# Editing a nanobody against a phage tail assembly chaperone

The target is a phage tail assembly chaperone from Ktedonobacterales.

Target sequence: MSWQIIHRVLGLALVDTTFWQALQNDPRTALREGGFQLTEKEQEAFCNLPRNNLSELSQQLLESLPAE

Starting nanobody, numbered sequentially along its chain: QVQLQESGGGLVQAGGSLRLSCAASGHTSSIYAIGWFRQAPGKEREFVGAIFIVADSTSYADSVKDRFTISRDNAKNTVYLEMNNLKPEDTAVYYCAARLSYGRGMGRPENYNYWGQGTQVTVSS

Folding the sequences together gives this model.
């Protein structure tokens, strides 16, 4: 379930600059206010990984989270 | 550029059920979220719940959680509010509203760009 939600987060960040900036600055609030229902582990990944570049964030999420 | 029209309101006995519809037309591909609000006489407009199109999720006010369900039919550009176990306290004019972009404050009416005209729901004891 979680990877479909993560893909929706990344998709929105790609096309909505306001959301991307919010995700960069306060990822927990941005995810909550965007309606994204992620697990605590997934939210922590967004908080703990570099967020300067959407492509790099996407790659690091793939490396950091389980494939399940 | 978005038009919303509520329907399905009416008179229902306590304990009953009712389904409201919110039909969207115009530039509907831009809708980020549809929220439901209600306003009882002499009270402020109150958040009921919302459906987030991109996140594909719903959120509800605590007072209606477990009794109300929001869903949508993409083919008809329509969002539904299914209300079960209705109480006299649910009596209000129900509004749907649309917002076009990400933003904070999903429960704040001032953050929604387009509004329907409202539909009356009356729950008798």
């Amino acid at each position: 379930m979680s990877w479909q939600i993560i893909h929706r987060v990344l998709g929105l960040a790609l096309v909505d600059t306001t959301f991307w900036q919010a995700l960069q600055n306060d990822p927990r609030t941005a995810l909550r206010e965007g309606g994204f229902q992620l697990t605590e582990k997934e939210q922590e990944a967004f908080c703990n990984l570099p967020r300067n570049n959407l492509s790099e964030l996407s790659q690091q999420l793939l490396e950091s989270l389980p494939a399940e | 550029q978005v038009q919303l029209q509520e329907s399905g309101g009416g008179l229902v006995q306590a304990g009953g059920s009712l389904r409201l519809s919110c039909a969207a037309s115009g530039h509907t591909s831009s809708i980020y979220a549809i929220g439901w609000f209600r306003q009882a006489p002499g009270k402020e407009r109150e958040f009921v719940g919302a459906i987030f199109i991109v996140a594909d999720s719903t959120s509800y006010a605590d007072s209606v959680k477990d009794r109300f369900t929001i869903s949508r039919d993409n083919a008809k550009n329509t969002v539904y509010l299914e209300m079960n176990n209705l109480k006299p306290e649910d009596t209000a004019v129900y509004y749907c509203a649309a917002r076009l972009s990400y933003g904070r404050g999903m429960g704040r009416p001032e953050n929604y760009n387009y509004w329907g005209q409202g539909t009356q729901v009356t729950v008798s004891s």

Every structure and binding outcome here is computed, not measured.

## Candidate 1: F52→W

Problem: Binder F52, in CDR2, rests against target G34 and G35. How is F52→W predicted to change binding?

Solution: It boosts predicted binding and becomes the baseline. W52 still covers both glycines and hydrogen-bonds to the backbone of target E33 and G34, although binder Y32, T58 and G105 lose hydrogen bonds. The likely advantage is that tryptophan combines a flat face with an NH donor, which phenylalanine lacks.

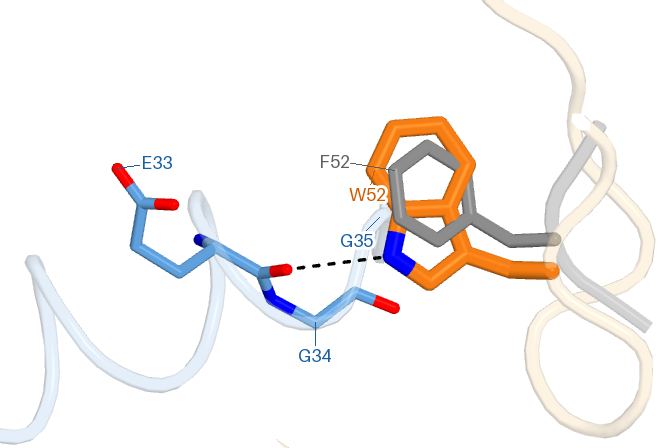
F52→W, with the old side chain in gray, the new one in orange, and target E33, G34 and G35 in blue. These views use one predicted model apiece and draw its polar contacts as dashes; a bond that most other predictions lack is treated as absent in the text.

## Candidate 2: Y32→R and I53→L

Problem: Binder Y32, in CDR1, leans on target L12, while I53, in CDR2, grazes target R8. Would the nanobody bind better or worse after Y32→R and I53→L?

Solution: Far worse, by prediction, so the baseline stays. No reliable placement of the binder emerges, leaving no contacts to interpret and neither edit singled out.

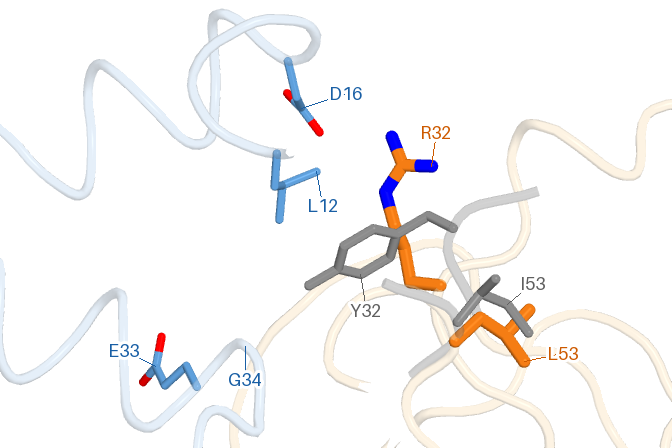
Y32→R and I53→L, with target L12, D16, E33 and G34.

## Candidate 3: Y32→H and Y102→N

Problem: Binder Y32 touches target L12. In CDR3, Y102 lies against target T18, F19, A22, A30, E33 and G34, and its backbone hydrogen-bonds to target D16. Does predicted binding go up, down or stay flat with Y32→H and Y102→N?

Solution: Down sharply, and both edits are dropped. The modelled complex is too uncertain to read. Smaller, more polar side chains may cover the target's hydrophobic surface poorly.

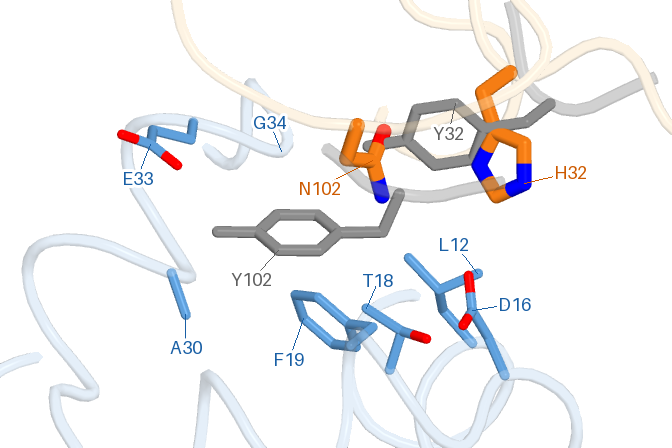
Y32→H and Y102→N, with target residues including L12, D16 and F19.

## Candidate 4: D56→R and R104→K

Problem: Binder D56, in CDR2, forms a salt bridge with target R8, and R104, in CDR3, touches target E33. Are D56→R and R104→K an upgrade over the baseline?

Solution: Yes, a predicted upgrade, and both carry forward. K104 keeps the E33 contact, R56 lies against R8 despite their like charges, and binder V54 reaches target F36. Binder R72 also stops holding its positive charge near R8. The contacts do not clearly explain the gain, and neither edit can take sole credit.

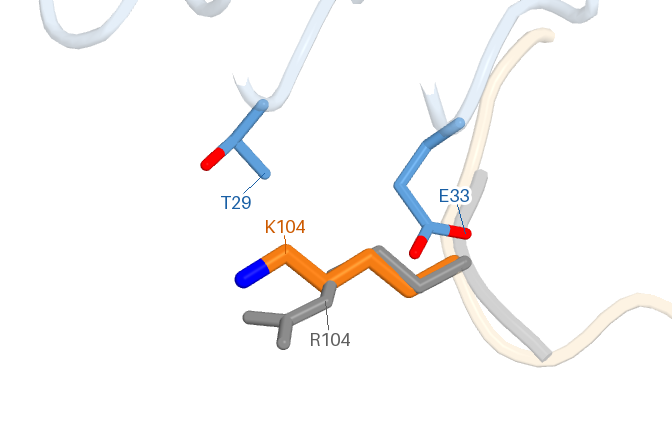
R104→K, with target T29 and E33.

## Candidate 5: Y102→H

Problem: Binder Y102 spans the target's helical patch around F19 and A30. What affinity change is expected from Y102→H?

Solution: A predicted decrease, so Y102 stays. H102 touches only target F19 and lacks the backbone hydrogen bond to target D16. Its smaller, more polar ring probably cannot fill the patch.

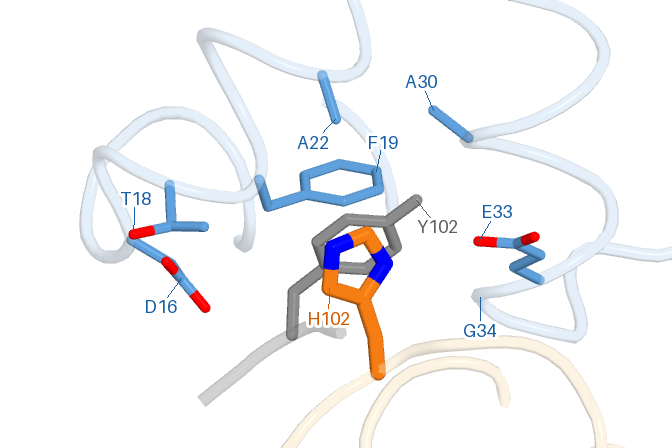
Y102→H, with target residues including D16, F19 and A30.

## Candidate 6: Y32→Q

Problem: Binder Y32 sits against target L12. Suppose Y32→Q is swapped in: would that be an upgrade?

Solution: No, a large predicted downgrade, and it is discarded. Q32 only brushes target L12 and D16, while hydrogen bonds from binder W52 to target G34 and binder Y102 to target D16 disappear. A flexible amide seems a poor substitute for a ring beside leucine.

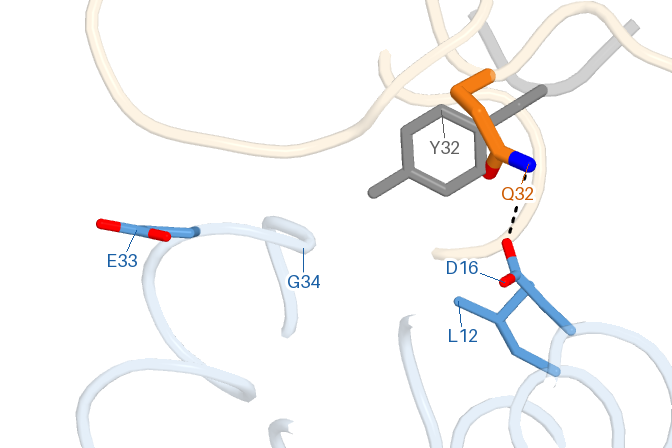
Y32→Q, with target L12, D16, E33 and G34.

## Candidate 7: Y102→W and G105→P

Problem: Binder Y102 covers the patch around target F19, and G105, also in CDR3, skims target E33. How do Y102→W and G105→P change binding?

Solution: They severely erode predicted binding, and the baseline holds. W102 keeps much of the patch but loses target G34 and the hydrogen bond to target D16. P105 makes no lasting contact, and binder K104 leaves E33. Either the bulkier ring or proline's constrained backbone could distort the loop.

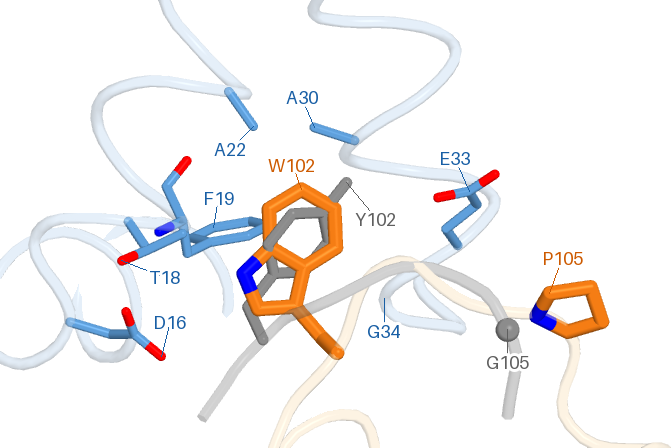
Y102→W and G105→P, with target residues including D16, F19 and E33.

## Candidate 8: W52→F and Y102→F

Problem: Binder W52 hydrogen-bonds to the backbone of target E33 and G34, while Y102 occupies the patch around target F19. Would binding be better or worse after W52→F and Y102→F?

Solution: Much worse in the prediction, so neither is kept. F52 retains its packing without the hydrogen bonds, and F102 loses target A30 and the backbone bond to target D16. Undoing the earlier gain at 52 probably contributes, but the cost of removing tyrosine's hydroxyl is not isolated.

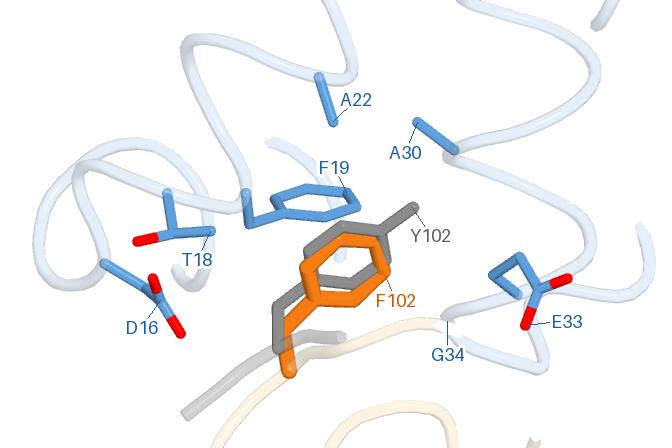
Y102→F, with target residues including D16, F19 and A30.

## Candidate 9: Y32→F and N113→D

Problem: Binder Y32 contacts target L12, whereas N113, in CDR3, has no consistent target partner. Up, down or flat: how do Y32→F and N113→D affect predicted binding?

Solution: Up, and both join the baseline. F32 stays on L12 and D113 remains without a partner. Binder S57 gains contact with target Q37, while W52 loses its hydrogen bond to target G34. The hydroxyl at 32 appears dispensable beside leucine, though either edit could supply the gain.

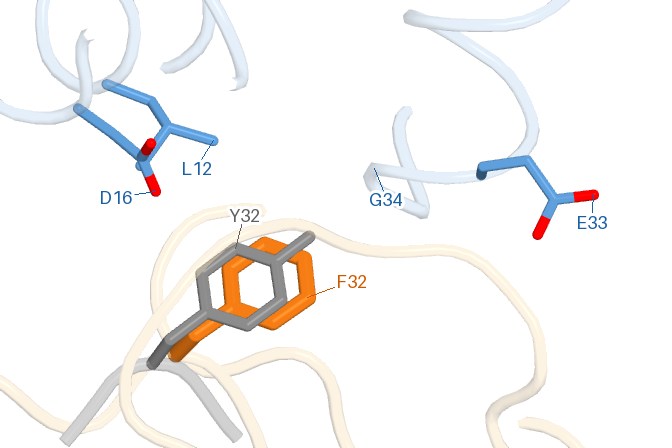
Y32→F, with target L12, D16, E33 and G34.

## Candidate 10: S57→R and G103→Y

Problem: Binder S57, in CDR2, hydrogen-bonds to the target's G35 backbone and touches its Q37. In CDR3, G103 grazes target E33. Do S57→R and G103→Y improve on the baseline?

Solution: No, they are a steep predicted downgrade and are dropped. R57 lies against G35 and Q37 without the hydrogen bond. Y103 still hardly reaches E33, though the backbone of binder G105 bonds to it. The lost serine bond or the added bulk may be responsible.

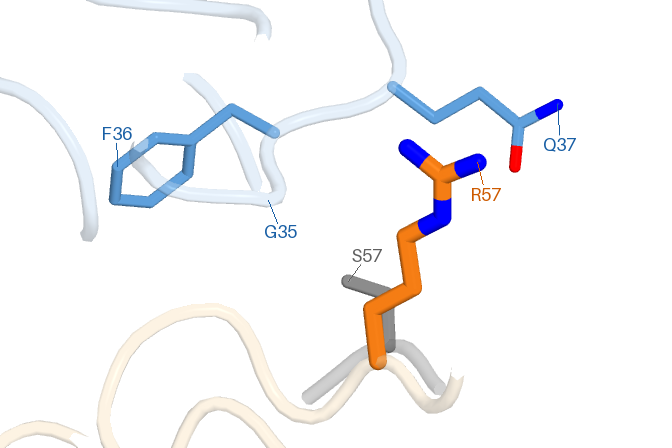
S57→R, with target G35, F36 and Q37.

## Candidate 11: S101→D and G105→A

Problem: In the binder's CDR3, S101 lightly touches target D16, and G105 skims target E33. What is the expected affinity change for S101→D with G105→A?

Solution: A large predicted decrease, leaving the baseline unchanged. Neither new residue holds a contact, binder Y102 loses its bond to D16, and binder K104 leaves E33. Repulsion between D101 and D16 is plausible, as is a need for glycine's flexibility at 105.

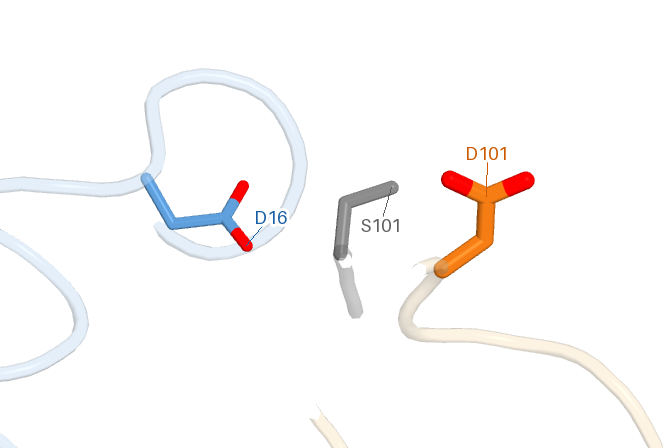
S101→D, with target D16.

## Candidate 12: G103→A

Problem: Binder G103 makes only glancing contact with target E33. Suppose G103→A goes in alone: is that an upgrade?

Solution: Yes, a predicted upgrade, and it becomes the baseline. A103 itself still just grazes E33, but binder K104 now reaches target T29, and the backbone of binder G105 hydrogen-bonds to E33. The methyl group may act indirectly, steadying CDR3 in a shape that positions its neighbours well.

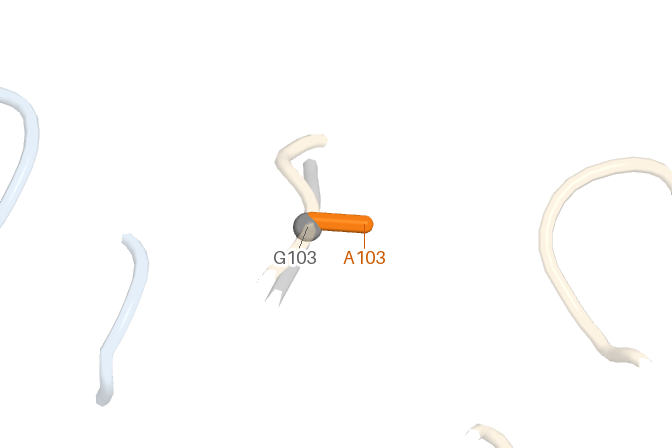
G103→A, with no target residue near enough to draw.

## Candidate 13: R56→L and A103→S

Problem: Binder R56 lies along target R8, and A103 brushes target E33. What do R56→L and A103→S do to binding?

Solution: They greatly erode predicted binding, so both are discarded. L56 still touches R8, now without a like charge, and S103 still brushes E33. These contacts do not explain the loss or show which edit causes it.

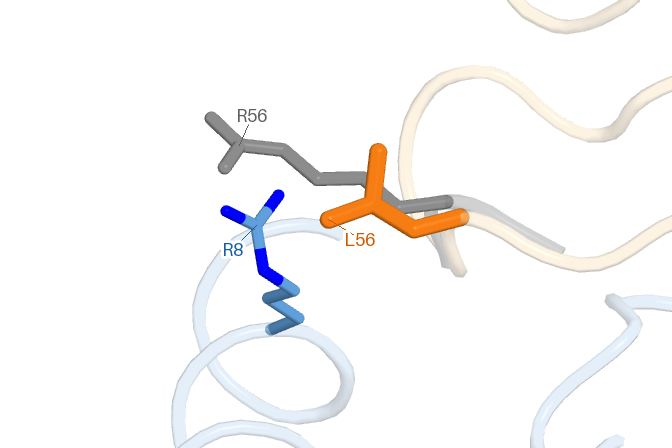
R56→L, with target R8.

## Candidate 14: R56→D and K104→E

Problem: Binder R56 contacts target R8, and K104 rests on target T29 and E33. Would the nanobody bind better or worse after the charge reversals R56→D and K104→E?

Solution: Neither: predicted binding is similar, and the baseline stays. D56 scarcely meets R8, and E104 keeps E33 but loses T29. Charge may matter little at these positions, although opposing effects could also cancel.

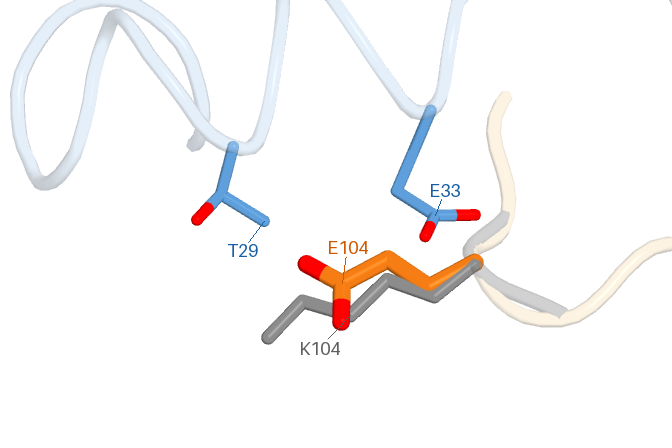
K104→E, with target T29 and E33.

## Candidate 15: A55→T

Problem: Binder A55, in CDR2, nestles against target G35 and F36. Is predicted binding up, down or flat with A55→T?

Solution: Far down, so A55 stays. T55 keeps F36 and hydrogen-bonds to the G35 backbone, and binder W52 and S57 gain contacts too. However, binder V54 loses its packing against target L12 and F36. The branched threonine probably displaces this hydrophobic neighbour, a cost the new hydrogen bonds do not repay.

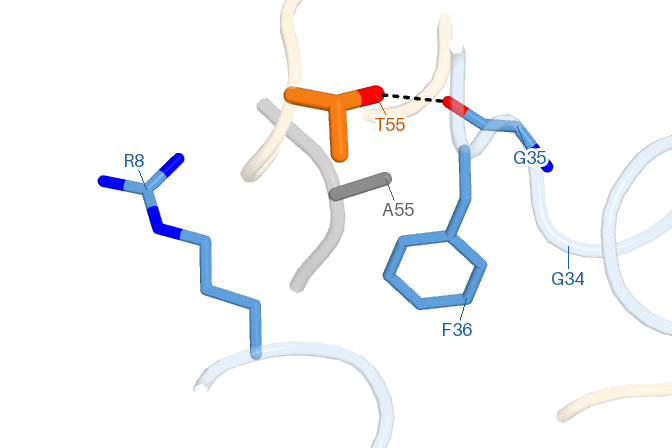
A55→T, with target R8, G34, G35 and F36.

## Candidate 16: S57→Q

Problem: Binder S57 hydrogen-bonds to the backbone of target G35. Is S57→Q an upgrade over the baseline?

Solution: No, it is a predicted downgrade and is not kept. Q57 touches target G35 and Q37 and hydrogen-bonds to Q37 instead. As with arginine here, the G35 bond disappears, suggesting that short serine has the reach this backbone requires.

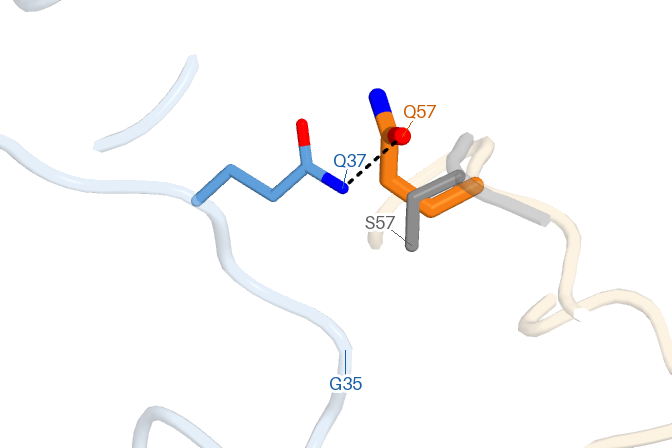
S57→Q, with target G35 and Q37.

## Candidate 17: W52→S and Y102→F

Problem: Binder W52 covers target G34 and G35 and bonds to the target's E33 backbone. Binder Y102 spans the patch around target F19. What affinity change is expected from W52→S and Y102→F?

Solution: A large predicted decrease, and the baseline holds. No dependable binding arrangement emerges. Serine probably cannot replace tryptophan's broad face, though the edit at 102 may contribute too.

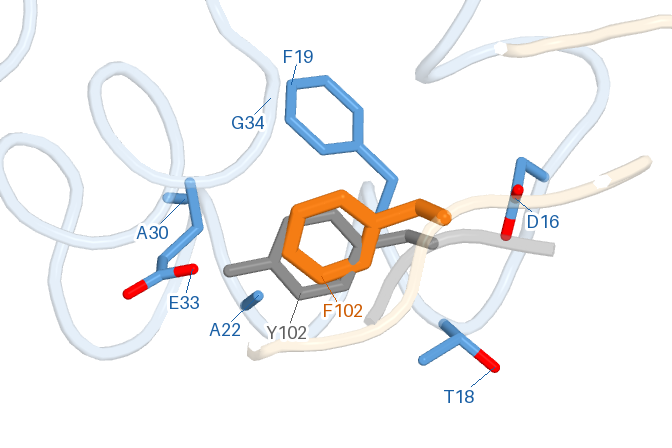
Y102→F, with target residues including T18, F19 and A22.

## Candidate 18: R56→E

Problem: Binder R56 sits against target R8, positive beside positive. Suppose R56→E is swapped in: would that be an upgrade?

Solution: No, the prediction is more of a wash, so R56 stays. E56 touches R8 and forms a salt bridge with it. The attraction may be offset by the cost of taking charged groups out of water.

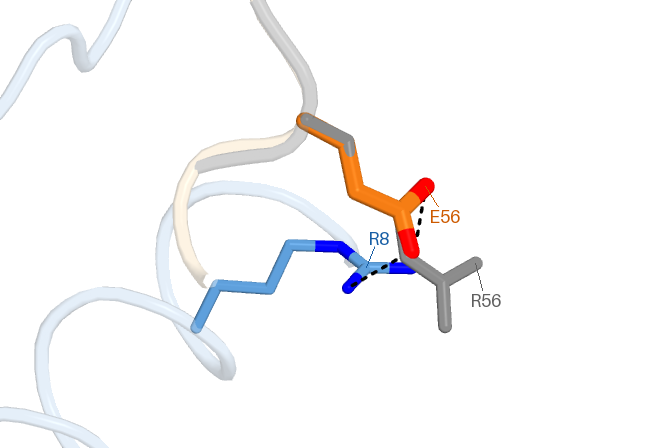
R56→E, with target R8.

## The final design

The overall best is candidate 12, which carries Y32→F, F52→W, D56→R, G103→A, R104→K and N113→D. It is predicted to bind far better than the starting design, with a confidently modelled interface.

Final sequence: QVQLQESGGGLVQAGGSLRLSCAASGHTSSIFAIGWFRQAPGKEREFVGAIWIVARSTSYADSVKDRFTISRDNAKNTVYLEMNNLKPEDTAVYYCAARLSYAKGMGRPENYDYWGQGTQVTVSS

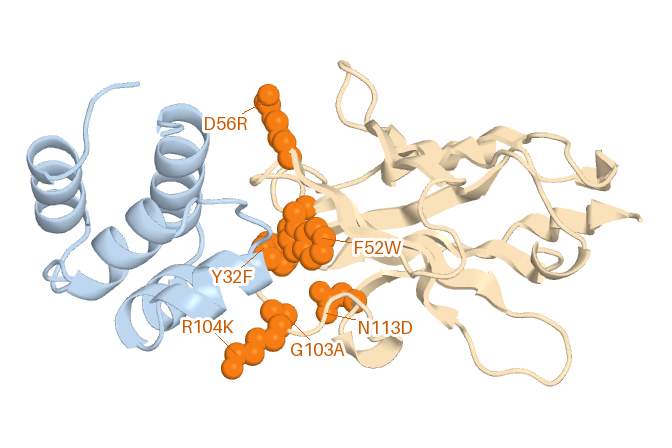
The whole final complex, with the target in pale blue, the binder in pale orange, and side chains that differ from the start as orange spheres.

## What this target wants from a binder

The predictions favor an interface carried by aromatic side chains. Binder W52 covers target G34 and G35 and bonds to the target's E33 backbone. Binder Y102 spans the helical patch around target F19 while its backbone bonds to target D16. Phenylalanine or tyrosine at binder position 32 supplies a ring against target L12.

Around these, the predictions favor compact binder residues: V54 against target R8, L12 and F36, A55 beside it, and S57 bonded to the target's G35 backbone. In CDR3, A103 appears to help G105 bond to target E33. Binder position 56 accepts either arginine or glutamate, with no clear reward for a salt bridge.

Single edits argue against glutamine at binder positions 32 and 57, threonine at 55 and histidine at 102. Serine at 52, leucine at 56, aspartate at 101, other replacements for Y102, residues larger than alanine at 103 and replacements for G105 also fare poorly, but only in pairs, so their individual costs remain uncertain. Overall, the predictions favor preserving hydrophobic packing over trading it for extra hydrogen bonds.